Target, a universal stress protein from Rhodovibrio: MFDKILVPIDTAHESSYKKALPLAAEEARHHGASLTVMTVIPDVEPVRADRIEPEDEQKRLDAILRDYGPTDMQVETVIERGDSVHKTIRAKAEQLGCDLIVMNSHHPELKDYVLGSNASQVVHHAKCSVFVVR

Starting minibinder: MSLVEKIHAYFDEMLKLLEKKDPEAMEKVKKLAKEGKLLLGLEIENGRVTFGAWELSDDPNEFDPIPFNLSAEIDDEDIEAVVFFRVPKKN

In silico complex, binder last:
Amino acid sequence: MFDKILVPIDTAHESSYKKALPLAAEEARHHGASLTVMTVIPDVEPVRADRIEPEDEQKRLDAILRDYGPTDMQVETVIERGDSVHKTIRAKAEQLGCDLIVMNSHHPELKDYVLGSNASQVVHHAKCSVFVVR
Amino acid sequence: MSLVEKIHAYFDEMLKLLEKKDPEAMEKVKKLAKEGKLLLGLEIENGRVTFGAWELSDDPNEFDPIPFNLSAEIDDEDIEAVVFFRVPKKN
């Protein structure tokens, strides 16, 4: 039975959330669990033109939740700046006490045993359950 | 039934079938689950569920499959999904 679910997504890529977010919401509903959606933004110097600001990322998250998020429960959001996506996901799951991570992988293949690099790193090193979806 | 509920039910059904058809493989699955090294997988496509299990190591590029072949026909031909489920060590 799961109590705290984390859904890491990449707001730049719809495939990272179009299936994972509805599935995580159903998991949360099925277990009566809390749901947190997180993004990891690059840890670049403040003066760089390509630096993503948390306020702008929050607007992207809000739009995604409007389109793909549940309407029958509260969804917490976390924006975390980090150099390594998979390490940042794992650290946040531990900090929040999450017992399930629901995430996407671009190329999961059962017969070829393929997971994307971030999903594979999370699967191998997380201390909680990990549910990877295509 | 929601898709999530179906996926959980398919994992349970495939584990029951594994125990019946290959008890030695099921014993390895149970051992890996206790050690927190178990990865399970389902592929659902064209009215068929295929099930796999792997031993995890510290190397994220290494997937050691438990040797078995297990699939089943299902009535819901519209489902298409690939799902992996990492089973952590229980505390």
């Amino acid at each position: 039975m799961f109590d705290k679910i984390l859904v890491p997504i990449d707001t730049a890529h719809e495939s990272s959330y179009k299936k994972a977010l509805p599935l995580a919401a159903e998991e949360a509903r099925h277990h009566g669990a809390s749901l947190t959606v997180m993004t990891v933004i690059p840890d670049v110097e403040p003066v760089r033109a390509d630096r993503i600001e948390p306020e702008d990322e929050q607007k992207r998250l809000d739009a995604i939740l409007r389109d793909y998020g549940p309407t029958d429960m509260q969804v917490e959001t976390v924006i975390e700046r980090g150099d390594s996506v998979h390490k940042t996901i794992r650290a946040k799951a531990e900090q929040l006490g999450c017992d399930l991570i629901v995430m996407n992988s671009h190329h999961p293949e059962l017969k070829d045993y393929v997971l994307g690099s971030n999903a594979s790193q999370v699967v191998h090193h997380a201390k909680c359950s990990v549910f990877v979806v295509r | 039934m929601s898709l999530v509920e179906k996926i959980h039910a398919y994992f349970d059904e495939m584990l029951k079938l594994l125990e019946k058809k290959d008890p030695e493989a099921m014993e390895k699955v149970k051992k890996l689950a206790k050690e927190g090294k178990l990865l399970l997988g389902l592929e659902i496509e064209n009215g068929r569920v295929t099930f796999g299990a792997w031993e995890l190591s510290d190397d994220p590029n290494e997937f050691d499959p438990i040797p078995f072949n297990l699939s089943a026909e299902i009535d819901d031909e519209d489902i298409e999904a690939v799902v992996f489920f990492r089973v952590p060590k229980k505390n």

The site spanned the edge of a target strand (S129 to V133), the loop residue R134 just beyond it, and the helices and loops around L23, L115 and H124. The binder paired its fifth strand with that edge, while its first helix met target L23, E26, E27 and H30. The binder had 91 residues, so every higher number belongs to the target. All structures and binding outcomes here came from computation, not measurement.

The first candidate, F63H, altered a phenylalanine in the binder's third strand that lay against target Y113, L115 and H124. The predicted effect on binding was strongly negative. No reliable placement was found for the binder, perhaps because a smaller, polar ring suited this largely hydrophobic patch poorly.

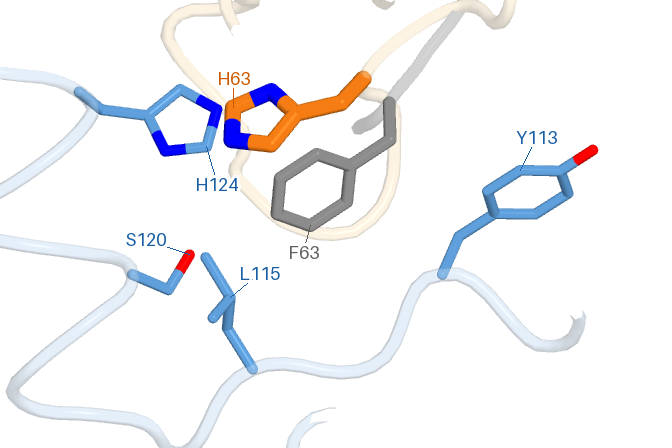
F63H, laid onto the earlier pose near target Y113, L115, S120 and H124, with the old side chain gray, the new one orange and target residues blue. Each close-up shows one of several predicted models, with close polar atoms joined by dashes; the text counts only contacts that most of the models share.

L3I/P60A/F85T changed a helix residue touching target L23, a loop proline against Q121 and H124, and a strand residue covering target F2, S129 and F131. Once these mutations were made, the modelled interaction was undermined. I3 only grazed target E26, A60 only grazed H124, and T85 retained just F131. Lost packing probably outweighed new polar contacts elsewhere.

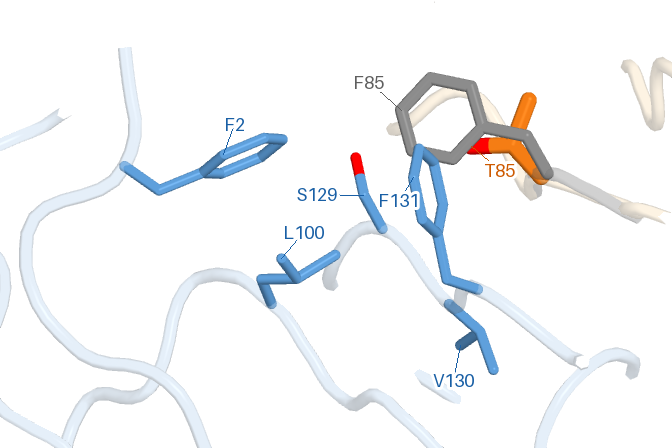
F85T near target F2, L100, S129, V130 and F131.

R86I replaced a fifth-strand arginine that touched V123 and V130, hydrogen-bonded to the V123 backbone and paired its own backbone with V130. It rendered the binder far less sticky in the prediction. Isoleucine kept the packing but neither hydrogen bond, suggesting that this short, branched side chain disturbed the strand pairing.

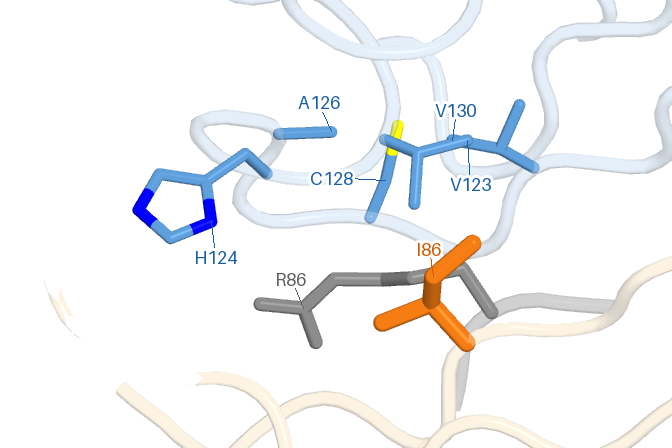
R86I near target V123, H124, A126, C128 and V130.

V83L/F85L/R86L altered the same strand, where V83 touched F131, F85 reached target F2, S129 and F131, and R86 met V123 and V130. The resulting complex was predicted to be less stable. L83 added V133 and L86 kept the backbone pairing, but the side-chain bond to V123 disappeared and L85 held only F131. Either loss may have mattered.

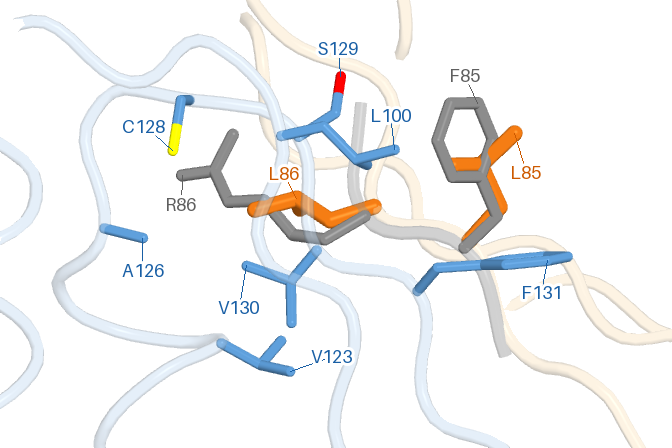
R86L and F85L near target V123, A126, V130 and F131.

F11M/P60H/E62S involved a helix residue brushing F131, the proline whose backbone bonded to S120, and a loop glutamate brushing H124. In the model, this mutant looked like a wash. M11 had no persistent contact and S62 remained marginal. H60 touched H125 and made a backbone bond to H124, plausibly offsetting the proline's lost contacts.

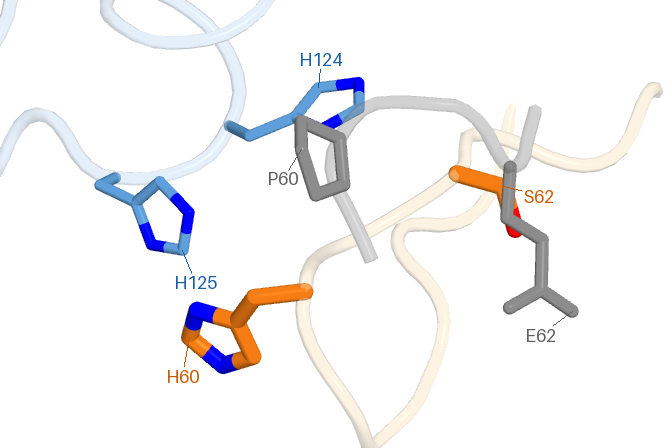
P60H and E62S near target H124 and H125, with the old binder laid onto the new pose.

V82E changed a fifth-strand valine that touched P108 and R134 and paired with the R134 backbone. The computed effect on binding was strongly positive, and this candidate became the current lead. Glutamate preserved the pairing and added a salt bridge to R134, the likely source of the gain. Elsewhere, binder F63 reached V114 and P60 reached H125.

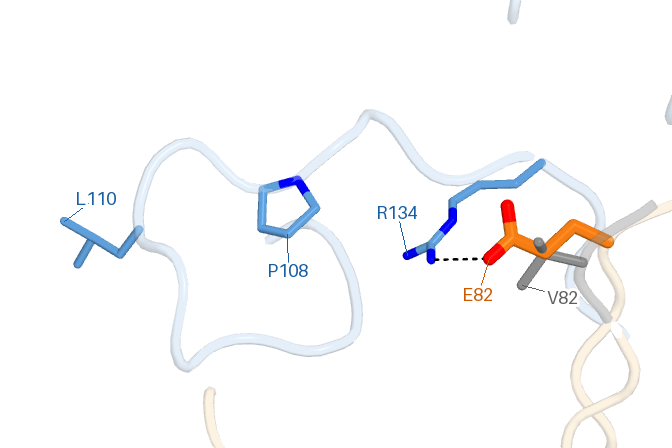
V82E near target P108, L110 and R134.

D59T/P60Q/P88N, built on that lead, changed loop residues: D59 skimmed H124, P60 rested against Q121, H124 and H125, and P88 touched C128 and S129. With these mutations, the predicted interaction was severely undermined. N88 bonded to the backbones of A126 and C128, but T59 and Q60 made no lasting contact. The new bonds apparently could not compensate for a loosened loop.

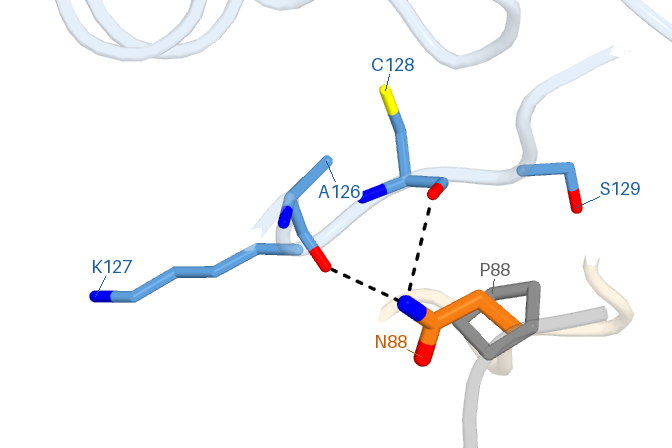
P88N near target A126, K127, C128 and S129.

P60T/R86M/P88H replaced the same prolines, along with the arginine now bonded to the backbones of V123 and A126. The binder was expected to be much less sticky. Its pose shifted, T60 disengaged, and M86 lost the side-chain bonds, although H88 bonded to the K127 backbone. The losses seemed to be spread across the interface, and no single mutation could be blamed.

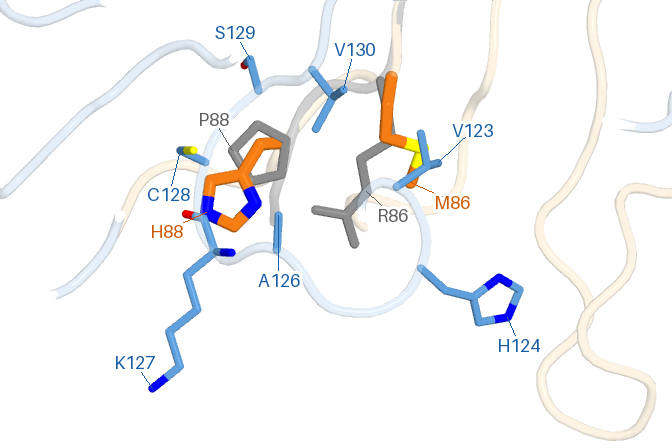
R86M and P88H near target V123, A126, K127, C128, S129 and V130.

E82W exchanged the glutamate paired with R134 for a large aromatic residue. Following this mutation, the modelled complex was far less stable. Tryptophan kept the backbone bond and still lay against R134, but the salt bridge was gone. Like the original valine, it lacked the negative charge that this position appeared to favor.

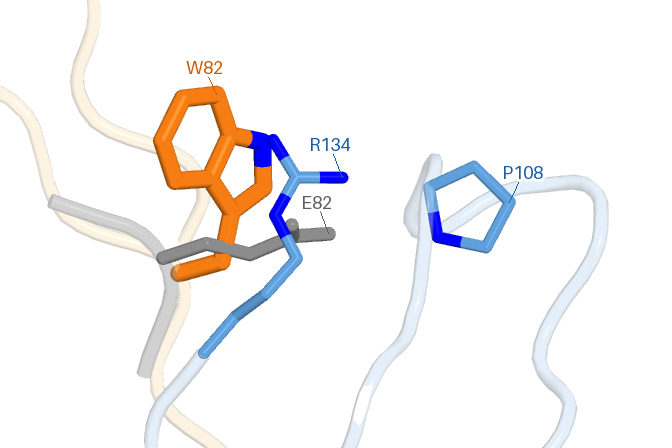
E82W near target P108 and R134.

E62P altered a loop residue whose backbone, in the current lead, hydrogen-bonded to H124. This mutant looked like a large step backward in the prediction. P62 lost that bond and only brushed D112, while binder P60 slipped away from Q121 and H125. Proline has no amide hydrogen and restricts the backbone, so it probably distorted the loop.

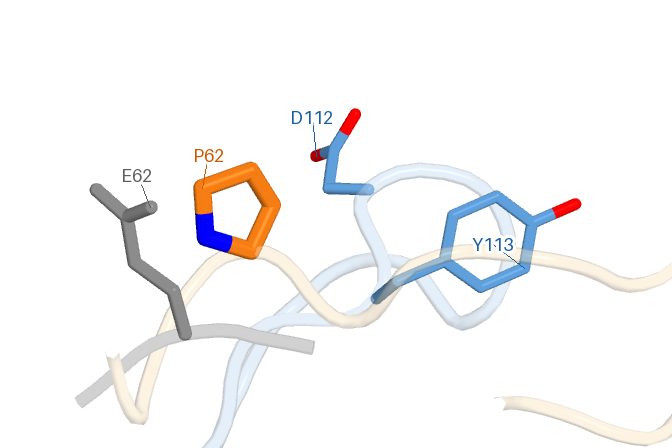
E62P near target D112 and Y113.

E62L/F84Y/P88T changed the same loop residue, a strand phenylalanine against V114, L115, V132 and R134, and the proline beside C128 and S129. The predicted effect on binding was about neutral. L62 kept the H124 bond and gained Y113. Y84 retained V114, L115 and its backbone pairing with V132, while T88 touched only C128. Small gains and losses may have cancelled.

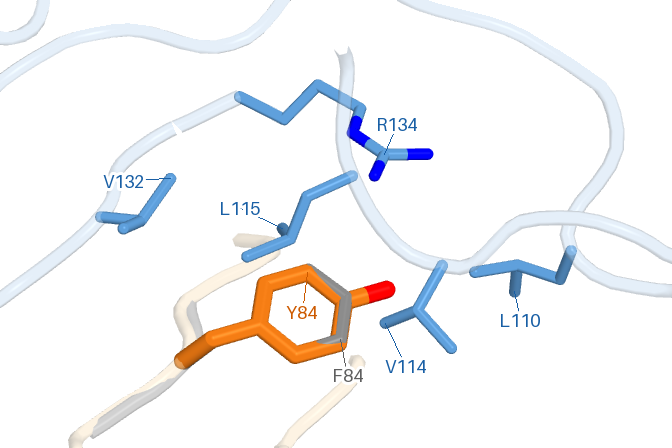
F84Y near target L110, V114, L115, V132 and R134.

P60E/V83I/F85Y targeted the proline beside Q121, H124 and H125, the valine on F131 and V133, and the phenylalanine reaching target F2, S129 and F131. Once they were replaced, the computed interaction was greatly weakened. E60 added hydrogen bonds to Q121 and H125, and Y85 added one to S129. However, I83 lost V133, Y85 lost target F2, and binder I7 left F131. Extra polar bonds seemingly did not make up for nonpolar packing.

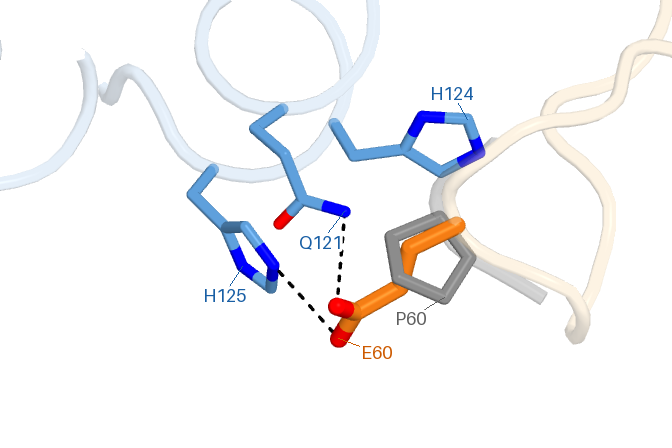
P60E near target Q121, H124 and H125.

L39K/E62H/P88Y changed a first-strand leucine lightly touching V114, L115 and V123, the loop residue bonded to H124, and the proline at C128 and S129. These mutations left the binder far less sticky in the model. No dependable pose emerged. Placing lysine's charge beside nonpolar residues was a plausible cause, though it was not tested alone.

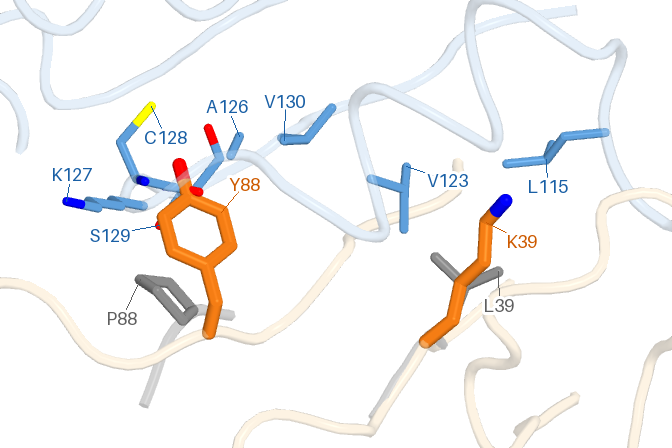
L39K and P88Y, laid onto the earlier pose near target L115, V123, K127, C128 and S129.

N61Q/E62K/R86Y replaced a loop asparagine against Y113, the glutamate bonded to H124, and the arginine bonded to V123 and A126. The complex was predicted to be more stable, and this candidate became the current lead, with E82 retained. Q61 added a hydrogen bond to S117, and K62 touched Y113 while keeping the H124 bond. Y86 preserved the strand pairing and lay against V123, A126 and V130. Its broad ring may have replaced arginine's bonds better than aliphatic residues had, but the three contributions could not be separated.

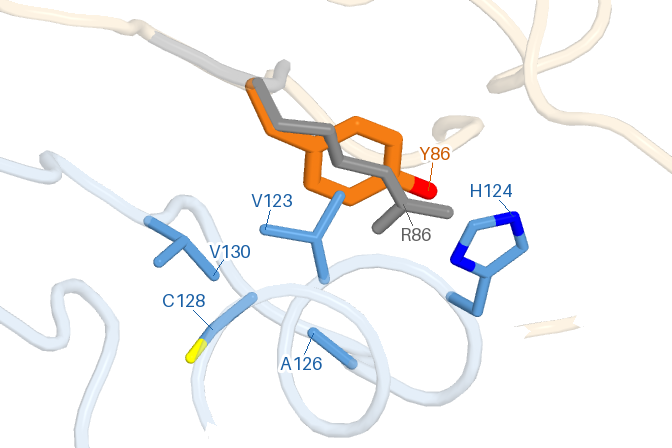
R86Y near target V123, H124, A126, C128 and V130.

F63Y added a hydroxyl to a ring that now sat among V114, L115, S120, V123 and H124. Against the new lead, the prediction looked like a major step backward. Y63 bonded to S120 but lost L115 and V123, and binder D59, P60 and Q61 each lost a hydrogen bond. As with histidine, a polar group seemed ill suited to this pocket.

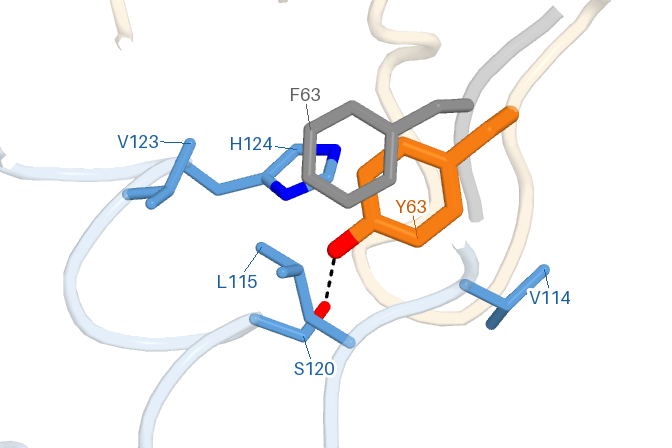
F63Y near target V114, L115, S120, V123 and H124.

I7V/W54V/F84I shrank a helix residue on F131, a second-strand residue on V114, and the fifth-strand residue covering V114, L115, V132 and R134. The expected effect on binding was strongly negative. The binder could not be placed with confidence, possibly because too much hydrophobic surface had been removed at once.

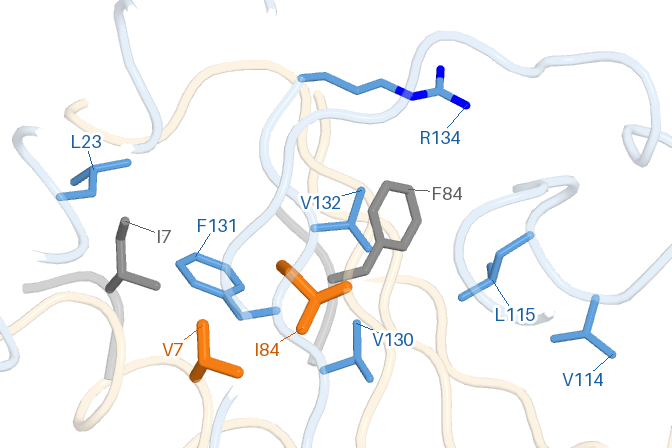
F84I and I7V near target L23, V114, L115, F131, V132 and R134.

The best design overall was N61Q/E62K/V82E/R86Y, which had a confidently modelled interface and far better predicted binding than the start: MSLVEKIHAYFDEMLKLLEKKDPEAMEKVKKLAKEGKLLLGLEIENGRVTFGAWELSDDPQKFDPIPFNLSAEIDDEDIEAEVFFYVPKKN

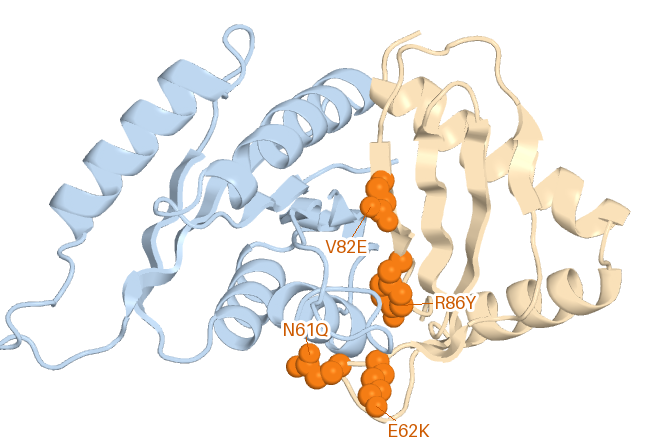
The whole final complex, with the target pale blue, the binder pale orange and side chains that differ from the start as orange spheres.

The predictions favored a binder strand paired with target V130, V132 and R134, with glutamate at binder position 82 facing R134 and phenylalanine at 63 in the pocket around L115 and V123. These two preferences were the clearest, since each was tested by single mutations. Combined mutations also supported aromatic residues at 84 to 86, nonpolar contacts from I7, L39 and W54, and a loop carrying P60, Q61 and K62 along the target surface from Y113 to H124. The predictions disfavored polar rings at 63, uncharged replacements at 82, proline at 62, isoleucine at 86, and new hydrogen bonds gained at the expense of hydrophobic packing.